# Side-chain changes in a nanobody against a Rhizobium/Agrobacterium carrier domain

The binder covers a mostly helical, largely hydrophobic surface on a carrier domain-containing protein from the Rhizobium/Agrobacterium group. Nothing here was measured in a binding experiment: all structures and outcomes are computed.

Target sequence: MLDVRSIIRFSLEQSGLGPTRIAEVLAGSQMFGATGILNSLELVHFVARLSEELNIDVFTFMSDLDITSSTAFQSIDDLSRFIESKVNRAA

Starting nanobody: EVQLVESGGGLVQAGGSLRLSCAASGRTSDIDIVGWFRQAPGKERTFVARIVLRDGSTYYADSVKGRFTISRDNAKNTVYLQMNSLKPEDTAIYYCAALVILDDGEYQDYWGQGTQVTVSS

Co-folded model of the target and the binder:
């Protein structure tokens, strides 16, 4: 069983976020956009790193994210649900 | 809008090397990630490598690690794939792709037309 929240935490760490901002994301804060925790470069690194941890190329990952949910990356809960669905399809 | 043109494909003996180029034009400053994919006849297109343009960080498919190197020349808006120790199973059409990631998490991707690589045994 894949621990999705640990994968997200690791991907955030690898994108340069410190413990305080990671804790805010894990608590449900908005991840990107005008009020989001991640800036544009951090977002790029996060999606690239996250896709690597899921063994899905980033191009496919972003295409599936766009198709399957309009809100999948607004919060960690929405992102976690998307990732769980993607992992099941990749198996 | 972004246009991508691959070049550098051809016929090479097993064990040989080739360098592919992906030249980008148009709104190239918007490109976040460039990747290479390949498609062998009758097979699905598969990932080869990608590079994040702003800091040069790379990632490779396991089948090419240690043999292929992706690199960039931002001044020329060009990304390269150096392919060493080529094997017949590397034979494919190689596609370059660019990914633009928008602030709201939406994305746009752009694809080149491909360049043929043929590795003879």
């Amino acid at each position: 069983m894949l621990d999705v929240r640990s994968i997200i935490r690791f991907s955030l760490e690898q994108s340069g976020l410190g413990p305080t901002r990671i804790a805010e994301v894990l608590a449900g804060s908005q991840m990107f956009g005008a009020t989001g925790i991640l800036n544009s470069l951090e977002l790029v690194h996060f999606v690239a790193r996250l896709s690597e941890e899921l063994n899905i190329d980033v191009f496919t990952f972003m295409s599936d994210l766009d198709i399957t949910s309009s809100t999948a990356f607004q919060s960690i809960d929405d992102l976690s649900r998307f990732i769980e669905s993607k992992v099941n399809r990749a198996a | 809008e972004v246009q991508l043109v691959e070049s550098g494909g051809g016929l090479v003996q097993a064990g040989g090397s080739l360098r592919l180029s992906c030249a980008a034009s148009g709104r190239t400053s918007d490109i976040d990630i460039v990747g290479w994919f390949r498609q062998a006849p009758g097979k699905e297109r598969t990932f080869v490598a990608r590079i994040v343009l702003r800091d040069g960080s790379t990632y490779y498919a396991d089948s090419v690690k240690g043999r292929f190197t992706i690199s960039r020349d931002n001044a020329k808006n060009t990304v390269y794939l150096q392919m060493n120790s080529l094997k017949p199973e590397d034979t494919a059409i190689y596609y370059c792709a660019a990914l633009v990631i928008l602030d709201d998490g939406e994305y746009q991707d752009y694809w080149g037309q491909g360049t043929q690589v043929t590795v003879s045994s």

Numbering is sequential along each chain and follows no antibody scheme. At the start, the nanobody's CDR1 lies against target V44, V58 and F59, its CDR2 against L41 and E52, and its framework against D57 and F59. CDR3 spans the target from L43 to D66. All changes are made in the binder, each mutant starting from the best design so far.

## The F59 patch and the CDR3 loop

The mutant G35T, Y59W, A97T, L102D ranks far worse than the starting design. Originally, binder A97 rests on target F59 and G35 grazes it, while binder Y59 lies against target E52 and L102 brushes L43. The mutant has no reliable pose. Threonines may crowd the target's F59 ring, but no single change can be blamed.

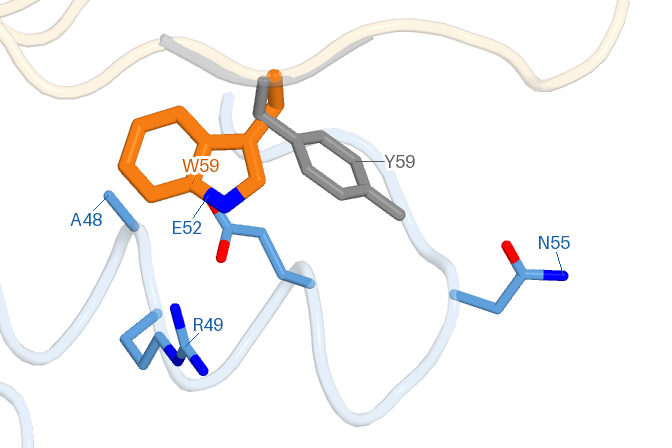
Y59W, overlaid on the earlier pose, near target A48, R49, E52 and N55, with the old side chain gray, the new one orange and target residues blue. The close-ups each come from a single predicted structure, whose polar contacts are dashed; only those that persist from model to model count as bonds in the text.

Together, L102Y, D104S and Y107W are predicted to improve binding, and the mutant becomes the best design so far. Binder W107 packs against target M62, S63 and D66 as the tyrosine did, and its larger ring may cover them more fully. The other contacts are light: position 102 shifts from target L43 to S40, and 104 from F32 and F73 to F32 and G33. The individual contributions are not separated.

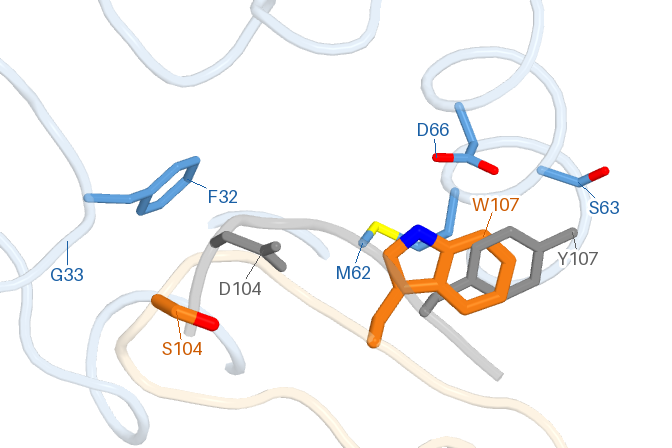
Y107W and D104S with target F32, G33, M62, S63 and D66.

With I33D, the nanobody is far less likely to bind, by the model. The CDR1 isoleucine nestles among target V44, V58 and F59, whereas the aspartate mutant cannot be placed with confidence. Burying a carboxylate among these nonpolar side chains would cost it its water with no polar partner in return, which probably explains the loss.

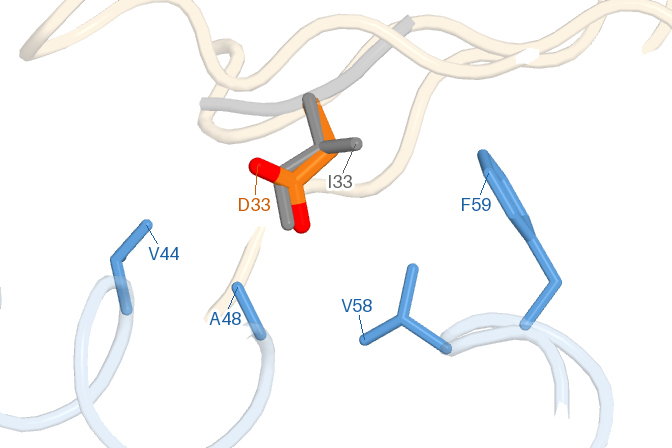
I33D, overlaid on the earlier pose, with target V44, A48, V58 and F59.

## The target helix from S40 to E52

R54Y leaves the ranking about the same and is not kept. The CDR2 tyrosine retains the arginine's contact with target L41 and adds H45. Binder R50 also comes close to target R49, and repulsion between these like charges may offset the added packing.

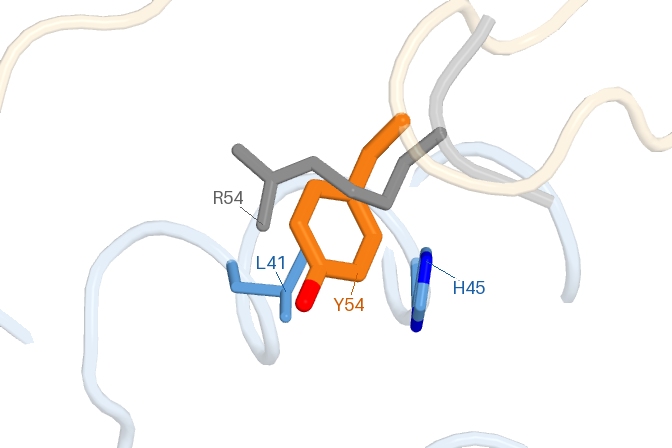
R54Y with target L41 and H45.

Combining Y102S, D103S and G105F has essentially no predicted effect on binding, so the best design so far stands. Where binder G105 only skims target F32 and L43, phenylalanine packs against both, as well as V47, M62, L65 and I67. Binder position 103 trades its hydrogen bond to target S40 for packing there and a backbone-to-backbone hydrogen bond with G33. Position 102 stays peripheral, moving from target S40 to L43. Gains and losses may cancel.

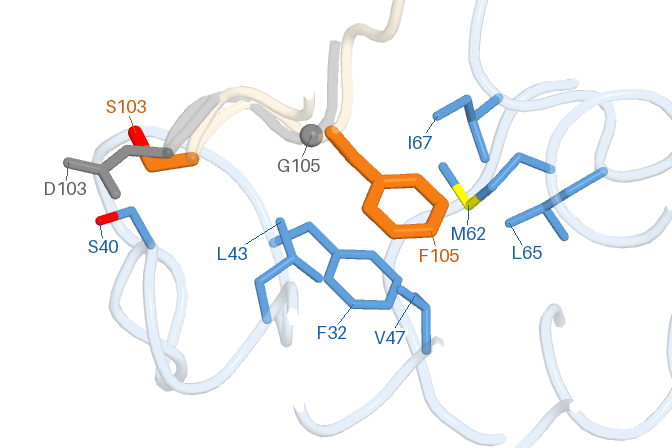
G105F and D103S with target F32, S40, L43, V47, M62, L65 and I67.

A mutant carrying I33L, G35D, Y59M and Y102L is predicted to impair binding severely. No dependable pose emerges. Methionine cannot reproduce the hydrogen bond from binder Y59 to target N55, and leucine reshapes the side chain set against target V44, V58 and F59. G35D puts a charge beside target F59, while Y102 had only a faint contact with target S40. Several of these changes could account for the result.

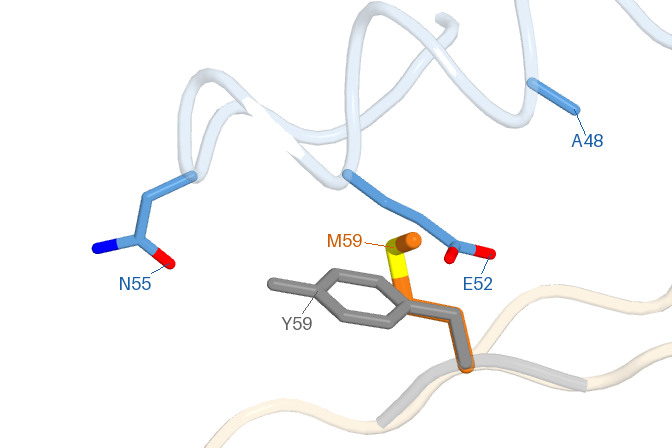
Y59M, overlaid on the earlier pose, with target A48, E52 and N55.

R50N alone ranks far worse. The CDR2 arginine forms a salt bridge with target E52, but the shorter, neutral asparagine merely grazes target F59. The pose shifts: binder I33 leaves target V58, binder V52 settles on V44, and binder Y59 lies against A48 and R49. The charge pair appears to hold the nanobody in register.

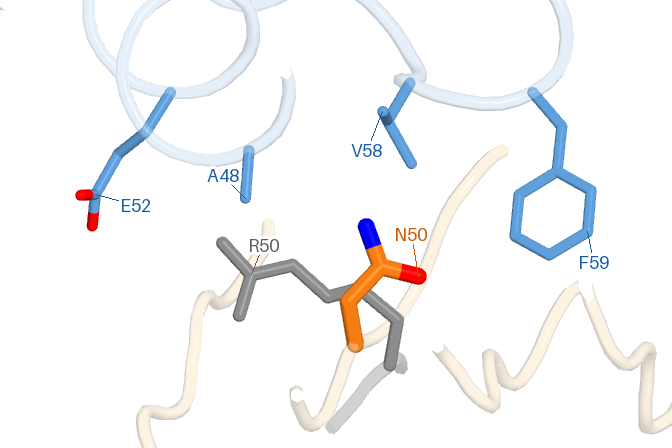
R50N with target A48, E52, V58 and F59.

## CDR3 and the edges of the site

Reverting one position with S104D makes no real difference to the ranking, and serine stays. Either binder side chain makes only glancing contact with target F32 and G33. The earlier gain therefore probably owes little to D104S.

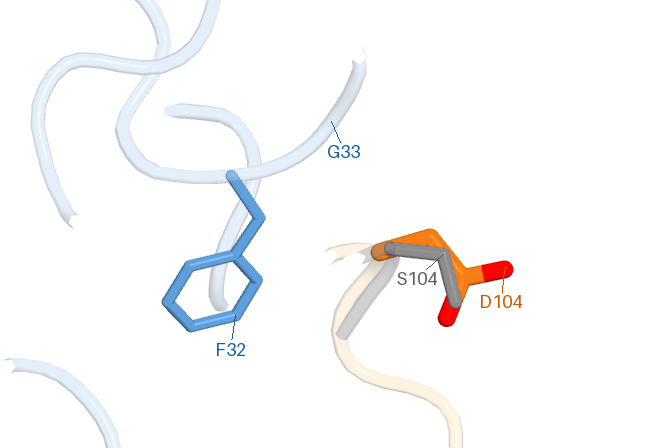
S104D with target F32 and G33.

The Y102R mutant is about as likely to bind as the best design so far, by the model, and is set aside. Tyrosine brushes target S40, and arginine brushes S40 and L43. Such loose contact may be why an aromatic ring and a positive charge serve equally well.

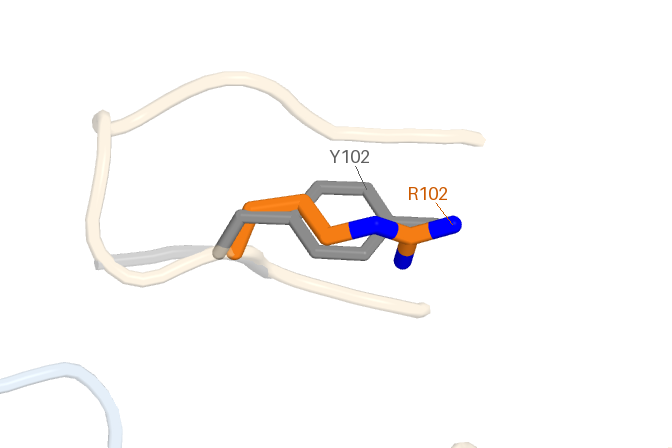
Y102R, with no target residue close enough to be drawn.

D109T is predicted to improve binding and is carried forward. The CDR3 aspartate has no consistent target contact, whereas threonine packs against target F59. Binder W107 also exchanges target S63 for L65. A neutral side chain with a methyl group plausibly suits the edge of an aromatic ring better than a carboxylate does.

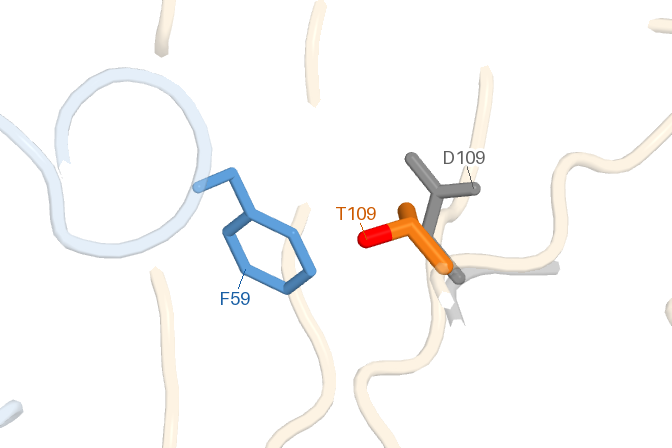
D109T with target F59.

For D32N, the ranking is effectively unchanged, and the change is not adopted here. Both CDR1 side chains rest on target V44, suggesting that this contact does not depend on charge. Binder D55 gains packing against target H45 without evident benefit.

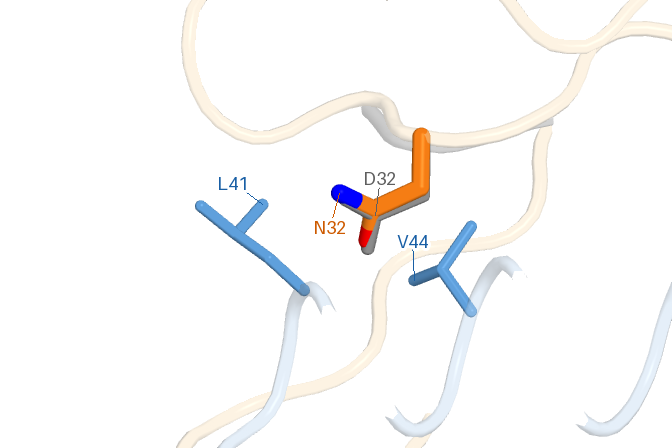
D32N with target L41 and V44.

G105A neither improves nor impairs predicted binding appreciably, so glycine remains. The added methyl group turns light contacts with target F32, G33 and L43 into firmer packing on F32 alone. As with the phenylalanine mutant, more packing here brings no net gain.

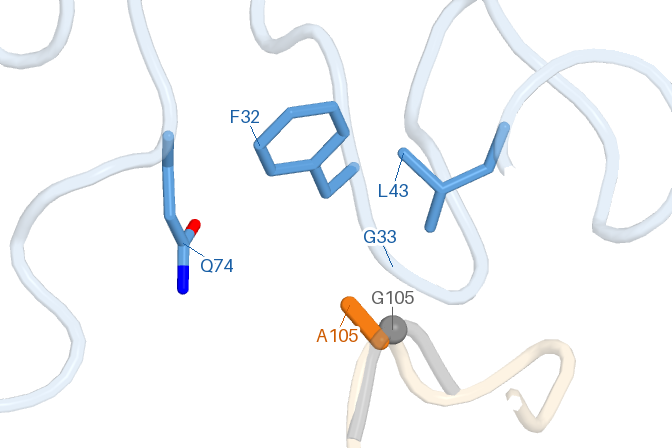
G105A with target F32, G33, L43 and Q74.

## CDR2 at target H45

D32N, L53I, R54S and Q108P together make the nanobody more likely to bind, by the model, and give a new best design so far. Binder S54 gives up the arginine's packing on target L41 and forms a hydrogen bond with H45. Binder position 32 stays on target V44, while 53 and 108 have no persistent target contact before or after. Since D32N alone is neutral, the new hydrogen bond is a plausible cause, although L53I and Q108P could act through loop shape.

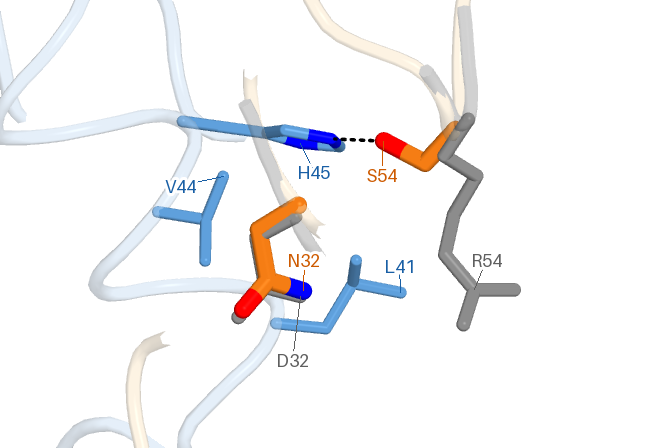
R54S and D32N with target L41, V44 and H45.

The mutant V52I, D55S, S104D, T109I ranks worse and is dropped. Binder I52 packs on target H45, where valine only skimmed V44, H45 and A48, and binder S55 turns a faint contact with H45 into a hydrogen bond. Binder I109 adds target S63 to its F59 contact, L99 gains M62, and position 104 remains clear of the target. However, the hydrogen bonds from binder S54 to target H45 and from binder Y59 to target N55 disappear, which may outweigh these additions.

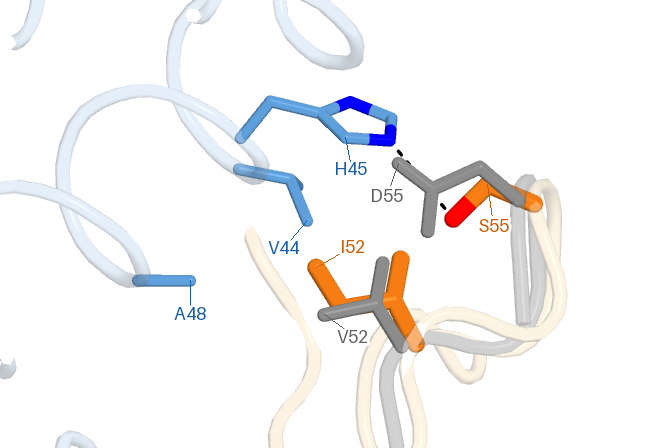
V52I and D55S with target V44, H45 and A48.

## The binder face around target F59

G35N is predicted to impair binding sharply. Glycine lies lightly against target F59, whereas asparagine hydrogen-bonds to target S63 in a displaced pose. Binder F37 moves from target D57 and F59 to T60, I33 loses V58, and R50 now pairs with D57 and packs on F59. Glycine probably leaves room that the target's ring needs.

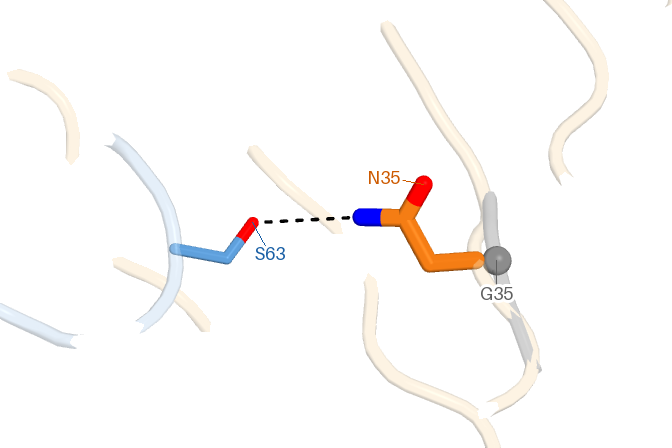
G35N near target S63, with the old binder overlaid on the new pose.

With A97I, L99I, Y102D and T109V, the design ranks far worse. Binder positions 97 and 99 still pack on target F59, and I99 adds M62, but V109 loses the threonine's F59 contact. Binder D102 only grazes target F32 and S40. Despite new packing by binder F47, R50 and W107, F37 leaves target D57, and the hydrogen bonds from D103 to target S40 and W107 to the M62 backbone are lost. Branched side chains beside target F59 may distort the fit, though no change is isolated.

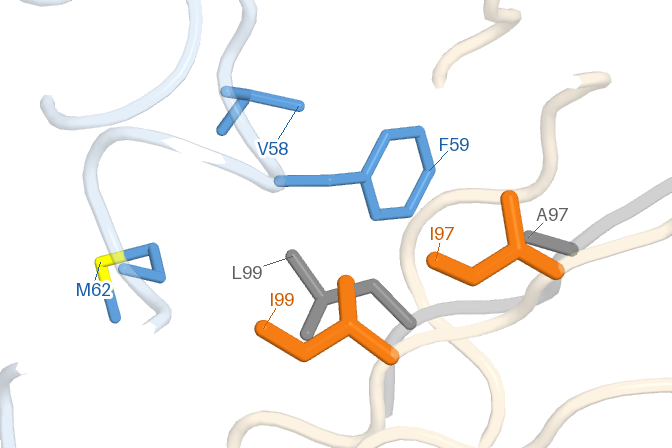
L99I and A97I with target V58, F59 and M62.

The combination V34T, G35L, G105T is less likely to bind, by the model, and is not kept. Binder position 34 loses its faint contact with target F59, L35 only brushes V58 and F59, and position 105 drifts from F32 to D66. Target F59 exchanges binder I33 and A97 for W107 and W111, and binder F37 leaves target D57. This again suggests crowding at position 35, although the other changes may contribute.

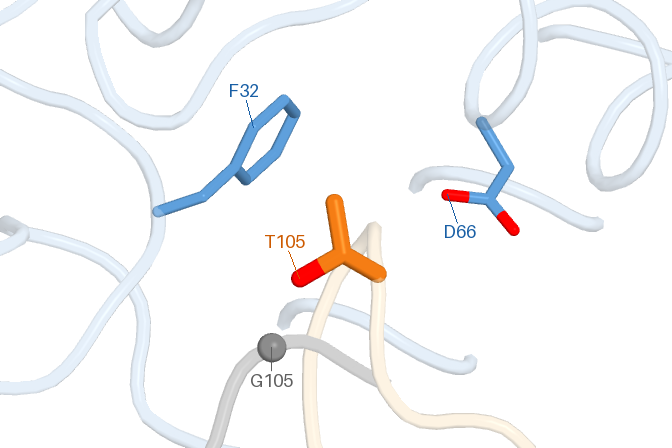
G105T with target F32 and D66.

## What the target favors

The best design overall carries D32N, L53I, R54S, L102Y, D104S, Y107W, Q108P and D109T. It ranks far better than the start, and its interface is predicted with confidence.

Final nanobody: EVQLVESGGGLVQAGGSLRLSCAASGRTSDINIVGWFRQAPGKERTFVARIVISDGSTYYADSVKGRFTISRDNAKNTVYLQMNSLKPEDTAIYYCAALVIYDSGEWPTYWGQGTQVTVSS

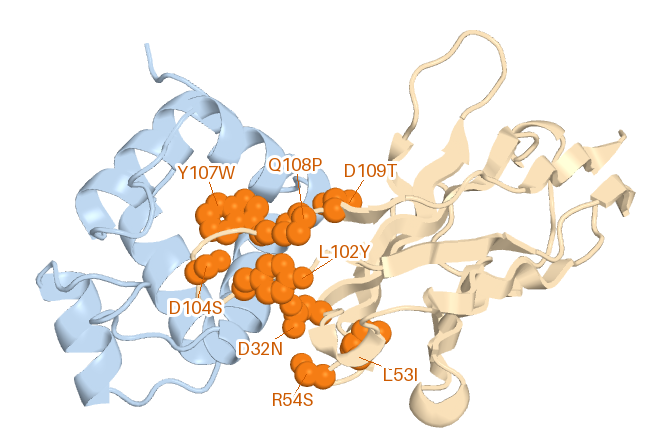
The final complex, with the target pale blue, the binder pale orange and side chains that differ from the start as orange spheres.

The predictions favor a close, uncharged fit around target F59, supplied by binder I33, F37, A97, L99 and T109, with glycine at 35. Binder I33 also covers target V44 and V58. A large aromatic residue suits binder position 107, where tryptophan packs on target M62, L65, D66 and F73 and hydrogen-bonds to D66 and the M62 backbone.

Around this core, the favored polar contacts are the salt bridge from binder R50 to target E52 and hydrogen bonds from binder Y59 to target N55, S54 to H45, and D103 to S40. Of these, only the salt bridge is shown to matter by a single change. Binder positions 32, 102, 104 and 105 tolerate some variation. The predictions argue against a charge at 33, added bulk at 35, loss of the arginine at 50, and extra packing gained at the expense of established hydrogen bonds.